The target is superoxide dismutase from a Bryobacteraceae bacterium.

Target sequence: MRILSVLTPKSTANRSDFERLSLSEEKTLWQLYAGHKVREMYFQPEPIKVVLVWEEENISKVSELLATLPMVQEDLFSIELIHLGPWMPLQALFREEALQ

Starting minibinder: SLPEEVVAAVTSPENLMVILKALYERRGTVSPAAKAEYQRLLRIAAERIKASEDYESSARYMNRNYGEKDGFDYEEVVEEVLQ

The two are predicted to dock like this:
Amino acid sequence: MRILSVLTPKSTANRSDFERLSLSEEKTLWQLYAGHKVREMYFQPEPIKVVLVWEEENISKVSELLATLPMVQEDLFSIELIHLGPWMPLQALFREEALQ
Amino acid sequence: SLPEEVVAAVTSPENLMVILKALYERRGTVSPAAKAEYQRLLRIAAERIKASEDYESSARYMNRNYGEKDGFDYEEVVEEVLQ
């Protein structure tokens, strides 16, 4: 199952906390990437968002793996999880009128 | 045709399974003029799904998340189409 996670810095998070945790965060994230749990990693600079694409069994497993990140353990992010399923609207292109 | 172009371009086994179901569910209600084209596209989709490296895991995922609620089994339909 492919899952998208969007991590947004909380307004209460201090820049110094991100700086302090930066190396341990990147080491942990690299292990997830090298272990084929995280497929892709993206950074939006303004507003800041961290975007991770996961390959996992379910959303609960992704939540468990996210909880291994030092910055997530320190509650520095608001996290949204999105199940990325097949593009179901494709079926509309196979109505009989589309055969023309 | 657009359906033919879409079947040829889609590479994801899960998206091909969306196509498979759409064609299969309509196979008995289309006009006689369209019937041969639906059967042809259905076979192409089924062949490409079965040839996918991830076929078994994709079919289990699709059955669990999309098929069971509609009484649709993607593996059974692929096997029926390719008989």
């Amino acid at each position: 199952m492919r899952i998208l996670s969007v991590l947004t810095p909380k307004s209460t998070a201090n820049r110094s906390d991100f700086e302090r945790l930066s190396l341990s965060e990147e080491k942990t994230l690299w292990q997830l990437y090298a272990g084929h749990k995280v497929r892709e990693m993206y950074f939006q600079p303004e507003p800041i968002k961290v975007v991770l694409v996961w390959e996992e069994e379910n959303i609960s497993k992704v939540s468990e793996l996210l909880a291994t990140l030092p910055m997530v353990q320190e509650d520095l992010f608001s996290i949204e999880l999105i199940h990325l399923g097949p593009w179901m609207p494709l079926q509309a292109l196979f109505r009989e009128e589309a055969l023309q | 045709s657009l359906p033919e172009e879409v079947v040829a371009a889609v590479t994801s086994p899960e998206n091909l399974m969306v196509i498979l179901k759409a064609l299969y569910e309509r196979r008995g209600t289309v006009s006689p003029a369209a019937k041969a084209e639906y059967q042809r596209l259905l076979r192409i989709a089924a062949e490409r799904i079965k040839a996918s490296e991830d076929y078994e895991s994709s079919a289990r995922y699709m059955n669990r998340n999309y098929g069971e609620k509609d009484g649709f089994d993607y593996e059974e339909v692929v096997e029926e189409v390719l008989q």

All structures and effects on binding described here come from computational prediction, not from laboratory measurement.

The first trial gives the binder alanine in place of Val18, asparagine in place of Ser31, glycine in place of Ala34 and methionine in place of Leu41. Once these swaps are made, it is predicted to bind more loosely. No reliable pose emerges, but trimming Val18 may cost packing against target Pro86 and Met88.

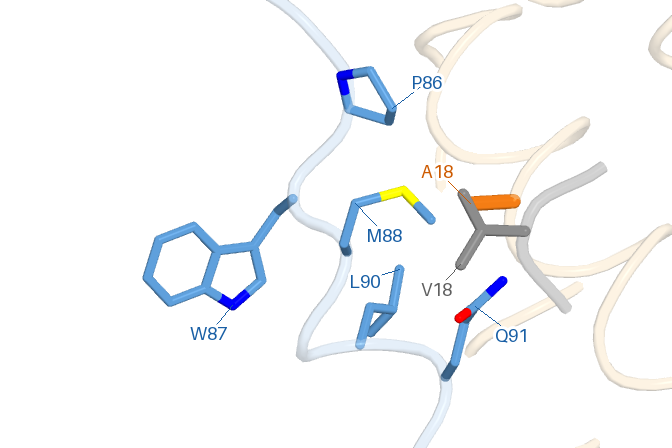
Alanine (orange) in place of Val18 (gray), near target Pro86 and Met88 (blue). The close-ups each come from a single predicted structure, whose polar contacts are dashed; the text follows the consensus of the predictions, so the two can differ.

Glutamate in place of both Leu2 and Tyr61, isoleucine in place of Val6 and proline in place of Ala34 likely make a looser binder than the starting design. Tyr61 lies against target Met1 and hydrogen-bonds to target His83, and glutamate probably cannot replace its broad ring.

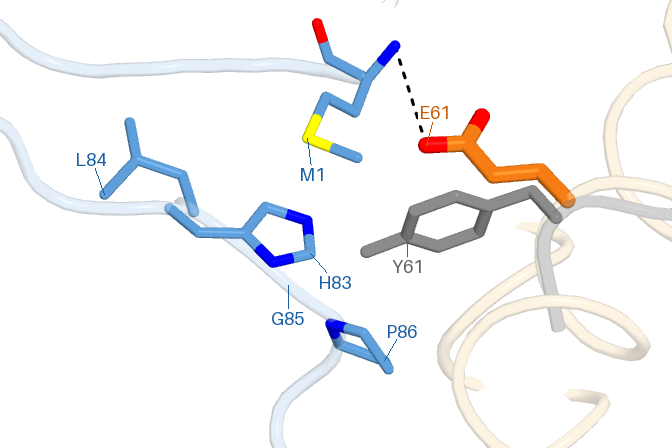
Glutamate in place of Tyr61, near target Met1 and His83.

A variant with threonine in place of Val10, isoleucine in place of Glu53 and tyrosine in place of Asp54 is, as modelled, about equally strong. Ile53 gains contact with target His36, and Tyr54 with target His36, Arg39 and Glu55, while a glancing contact with target Leu90 disappears. The added contacts bring no evident benefit, and the swaps are dropped.

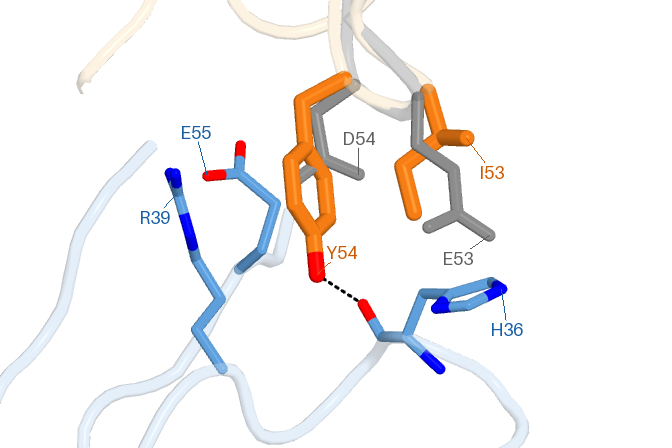
Isoleucine and tyrosine in place of Glu53 and Asp54, near target His36, Arg39 and Glu55.

Once tyrosine stands in place of both Asn15 and Leu23, asparagine in place of Ala34 and threonine in place of Tyr61, predicted binding is far looser. Asn15 hydrogen-bonds to the backbone of target Trp87, a link that the much longer tyrosine is unlikely to preserve.

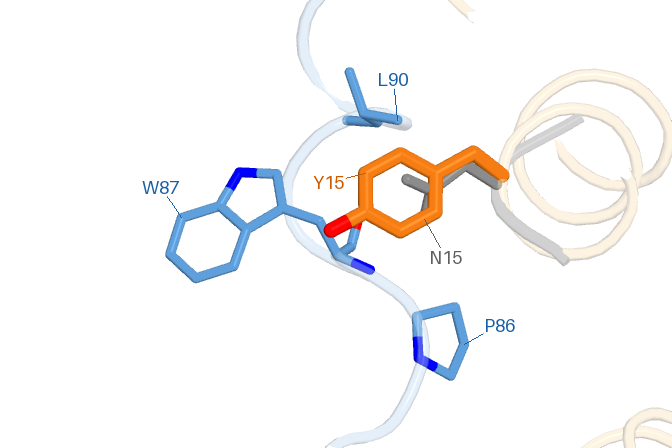
Tyrosine in place of Asn15, near target Trp87 and Leu90.

Leucine in place of Val10, phenylalanine in place of Leu23, arginine in place of Tyr38 and isoleucine in place of Met62 are expected to loosen binding greatly. The variant cannot be placed with confidence. One possible loss is the hydrogen bonding from Tyr38 to the target backbone at Phe94 and Glu96.

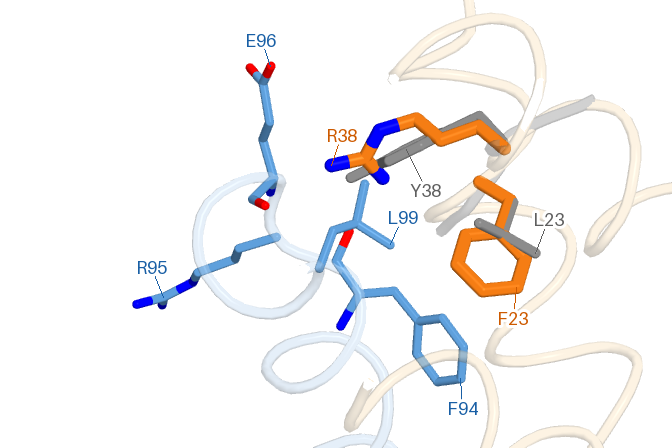
Arginine and phenylalanine in place of Tyr38 and Leu23, near target Phe94 and Glu96.

With phenylalanine in place of Leu2, proline in place of Val6, histidine in place of Tyr38 and leucine in place of Met62, the modelled binder seems much weaker. Val6 rests against target Leu93 and Phe94. Proline, lacking a backbone amide hydrogen, may distort the binder's first helix there.

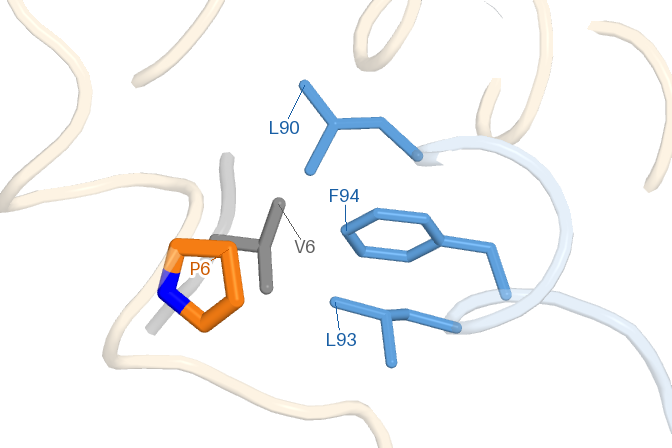
Proline in place of Val6, near target Leu93 and Phe94.

Once the binder has isoleucine in place of Ala22, tyrosine in place of Leu23 and asparagine in place of Ser31, its predicted hold is far looser. The original residues meet target Gln91, Phe94 and Glu96, respectively. Every replacement is larger, so crowding is a plausible cause.

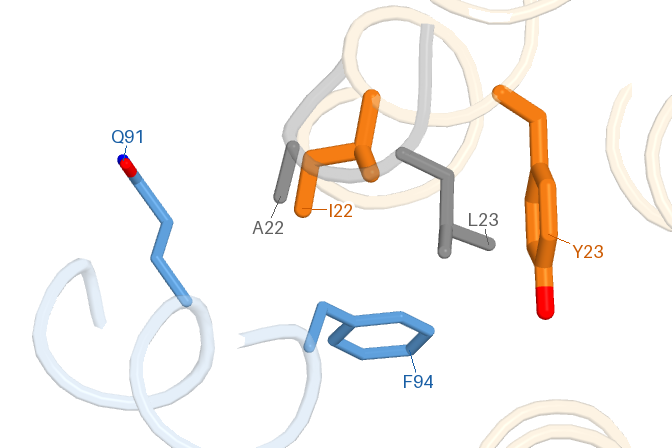
Isoleucine and tyrosine in place of Ala22 and Leu23, near target Gln91 and Phe94.

Isoleucine in place of Pro3, asparagine in place of Val6 and valine in place of Leu41 are predicted to make a looser binder. Pro3 and Val6 together cover target Leu93, Phe94, Ala98 and Leu99, a nonpolar patch that would probably repay asparagine poorly for shedding its water.

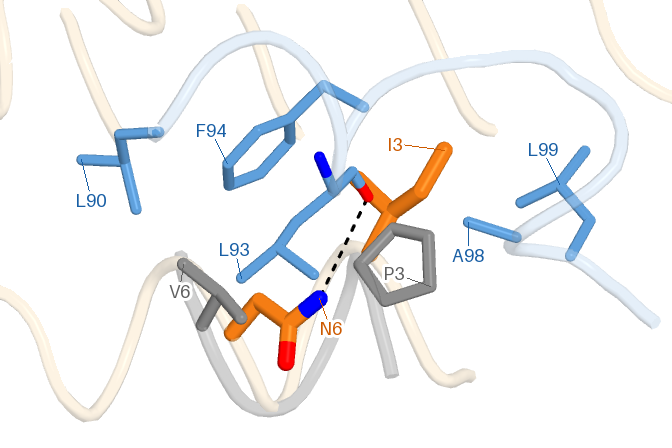
Isoleucine and asparagine in place of Pro3 and Val6, near target Leu93, Phe94 and Leu99.

The variant with leucine in place of Ile19, tryptophan in place of Ala22 and methionine in place of Arg26 appears far weaker when modelled. Removing Arg26 should ease repulsion from target Arg95. Any relief may be outweighed by forcing an indole into the space where Ala22 meets target Gln91.

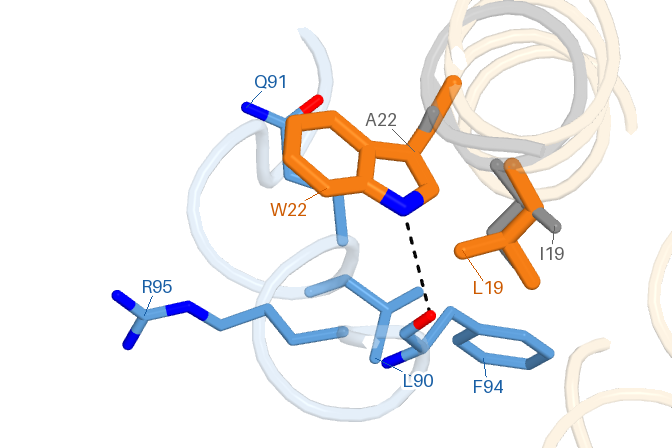
Tryptophan and leucine in place of Ala22 and Ile19, near target Gln91 and Phe94.

With methionine in place of Pro3, tyrosine in place of Asn15 and isoleucine in place of both Ala34 and Glu37, computed binding loosens. The bond from Asn15 to target Trp87 is again at risk, as is the packing of Pro3 and Glu37 against target Leu99, though no dependable structure settles the cause.

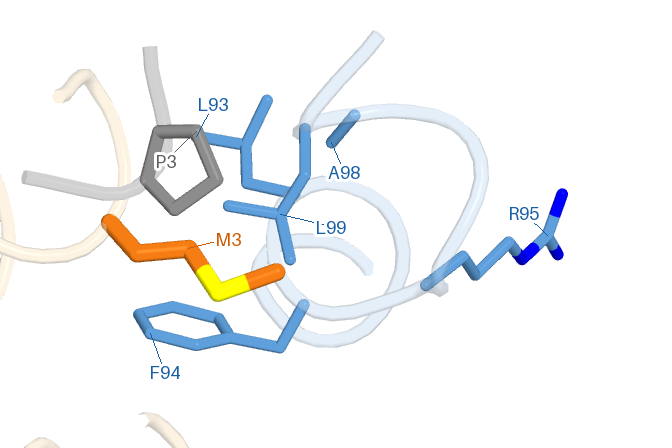
Methionine in place of Pro3, near target Phe94, Ala98 and Leu99.

Tyrosine in place of both Ile19 and Asn65, valine in place of Leu23 and tryptophan in place of Arg26 are expected to make the binder much looser. Ile19 and Leu23 both touch target Phe94, and enlarging one while shortening the other may spoil the seat for its ring.

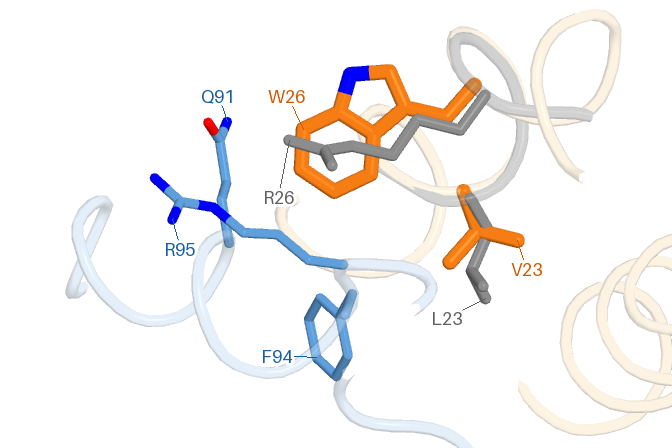
Tryptophan and valine in place of Arg26 and Leu23, near target Phe94 and Arg95.

Modelled with leucine in place of Val6, histidine in place of Val30, valine in place of Ala34 and tryptophan in place of Leu41, the binder seems far weaker. All four swaps add bulk along the target stretch from Leu93 to Leu99, perhaps more than it can accommodate.

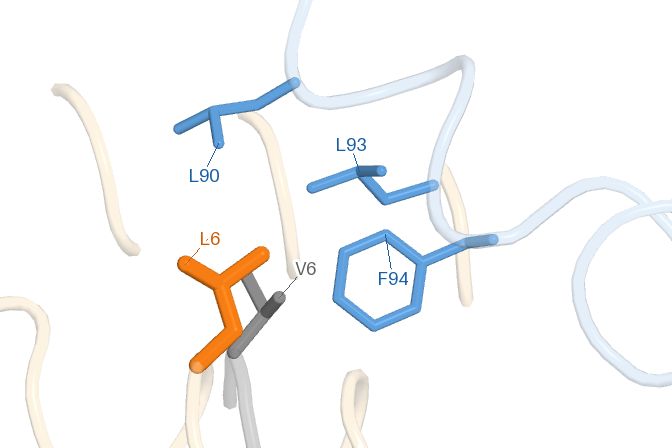
Leucine in place of Val6, near target Leu90, Leu93 and Phe94.

Once glycine is in place of Ile19, phenylalanine in place of Leu23 and glutamine in place of Arg26, the predicted grip is looser. Glycine removes a side chain that contacts target Phe94 and also tends to destabilize helices. Either effect could contribute.

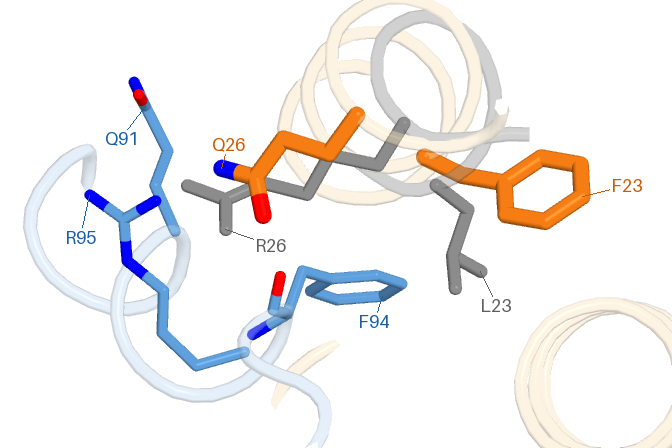
Glutamine and phenylalanine in place of Arg26 and Leu23, near target Phe94 and Arg95.

Alanine in place of Ile19, leucine in place of Val30, lysine in place of Ala34 and arginine in place of Asn65 give looser predicted binding than the starting sequence, still the best design so far. Alanine probably covers target Phe94 less well than isoleucine, but the pose is uncertain and no swap is tested alone.

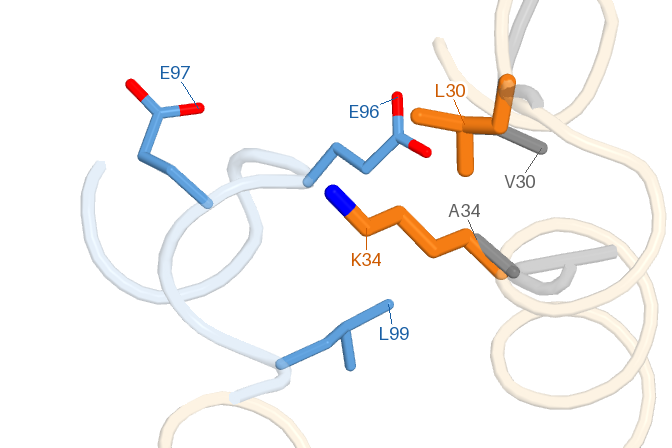
Lysine and leucine in place of Ala34 and Val30, near target Glu96 and Leu99.

The variant with aspartate in place of Ser12, isoleucine in place of Glu53 and tyrosine in place of Asp54 seems far stronger in the modelled complex. Ser12 has no steady partner, whereas Asp12 forms salt bridges with target Arg2 and Arg39. As in the third trial, Ile53 and Tyr54 settle against target His36, and binder Glu14 pairs with target Arg2. The two variants differ only at positions 10 and 12, which points to the new charge pairing, although keeping Val10 may also matter. All three swaps are carried forward.

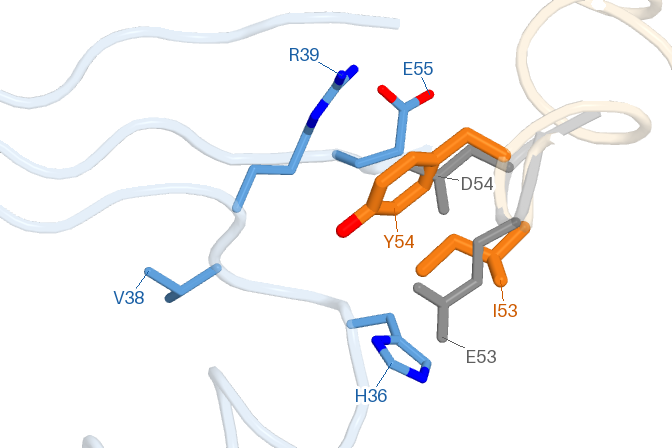
Isoleucine and tyrosine in place of Glu53 and Asp54, near target His36, Val38, Arg39 and Glu55.

Once this design takes isoleucine in place of Val7, threonine in place of Tyr54 and methionine in place of Ser57, it is predicted to bind more loosely. Ile7 still meets target Phe94, but Thr54 only grazes target Glu55, and Ile53 loses target His36. Met57 trades a hydrogen bond to target Glu55 for contact with neighboring Glu56. The thinning of this patch probably explains the result, and the swaps are discarded.

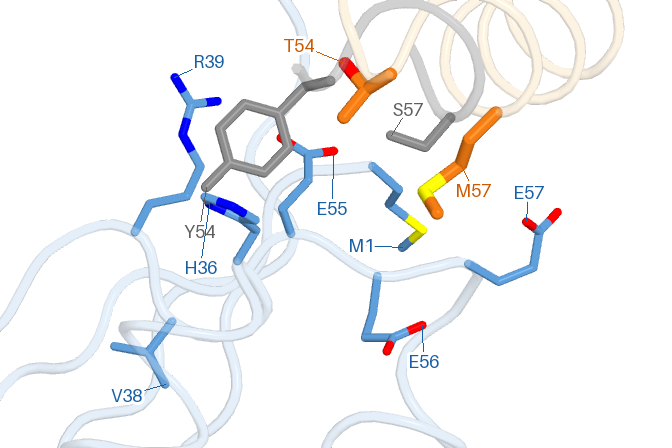
Methionine and threonine in place of Ser57 and Tyr54, near target His36, Glu55 and Glu56.

Glutamine in place of Pro3, lysine in place of Ala34, tryptophan in place of Tyr38 and lysine in place of Arg48 are expected to make a tighter binder than the best design so far. Gln3 adds hydrogen bonds to the target backbone at Leu93 and Ala98. Trp38 gives up the tyrosine's hydrogen bonds but lies against target Phe94 and Leu99. Lys34 only brushes the target, and Lys48 has no steady contact. Target Glu96 leaves binder Val30 and Ser31 for a salt bridge with Arg26. The gains apparently outweigh the losses, though no single swap can be credited, and all four are kept.

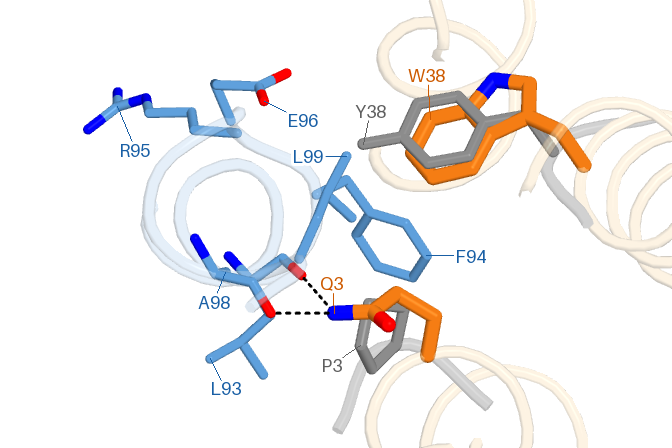
Glutamine and tryptophan in place of Pro3 and Tyr38, near target Leu93, Phe94, Ala98 and Leu99.

With glutamate in place of Gln3 and glycine in place of both Ala22 and Ser57, the modelled binder seems much weaker. Glutamate lacks glutamine's donor amide, and the bonds to target Leu93 and Ala98 vanish. Gly22 scarcely reaches target Phe94, Gly57 loses target Glu55, and the bridge from Arg26 to target Glu96 breaks. These losses probably act together, and the swaps are not kept.

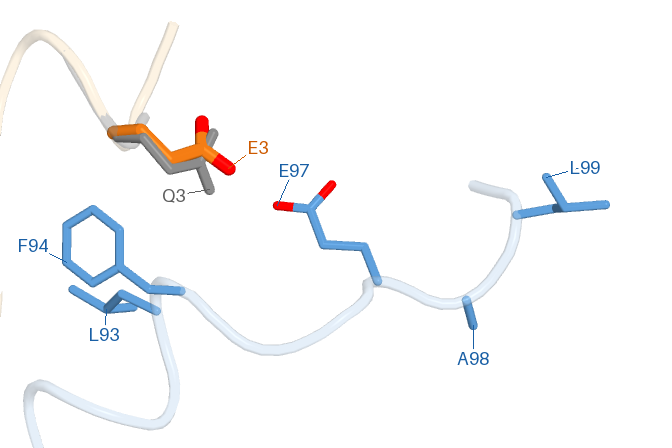
Glutamate in place of Gln3, near target Leu93, Phe94 and Ala98.

The best design overall carries Gln3, Asp12, Lys34, Trp38, Lys48, Ile53 and Tyr54, and is predicted to bind far more tightly than the start, through a confidently modelled interface.

Final sequence: SLQEEVVAAVTDPENLMVILKALYERRGTVSPAKKAEWQRLLRIAAEKIKASIYYESSARYMNRNYGEKDGFDYEEVVEEVLQ

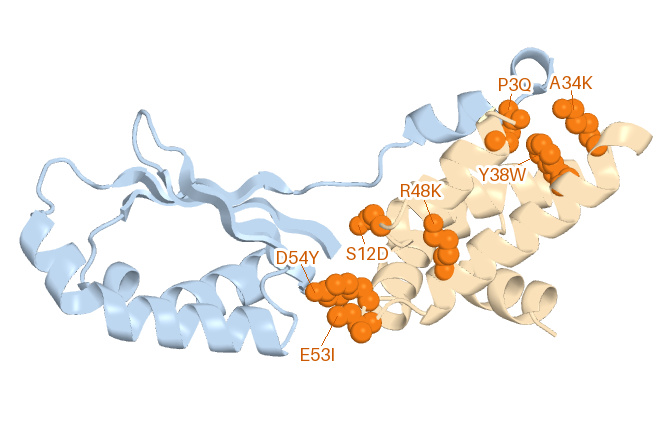
The final complex, with the target pale blue, the binder pale orange and the changed side chains as orange spheres.

The predictions favor a closely fitted nonpolar seat for target Phe94 and its neighbors, built from binder Val6, Val7, Ile19, Ala22, Leu23 and Trp38. Binder Val18, Met62 and Tyr66 cover target Pro86, and the ring of Tyr61 meets target Met1 and His83. Amides at binder positions 3 and 15 supply hydrogen bonds to the target backbone. Acidic side chains at 12 and 14 suit target Arg2, with Asp12 also reaching Arg39, while binder Arg26 and Arg60 pair with target Glu96 and Glu57. Beside target His36 and Glu55, the favored arrangement is a nonpolar residue at 53, an aromatic at 54 and a small hydroxyl-bearing residue at 57.

Because the swaps come in groups, the cautions are inferences. The predictions discourage added bulk at binder positions 22 and 23, shrinking the side chains at 18, 19, 54 or 61, losing the amide donors, and placing glycine or proline within the contacting helices.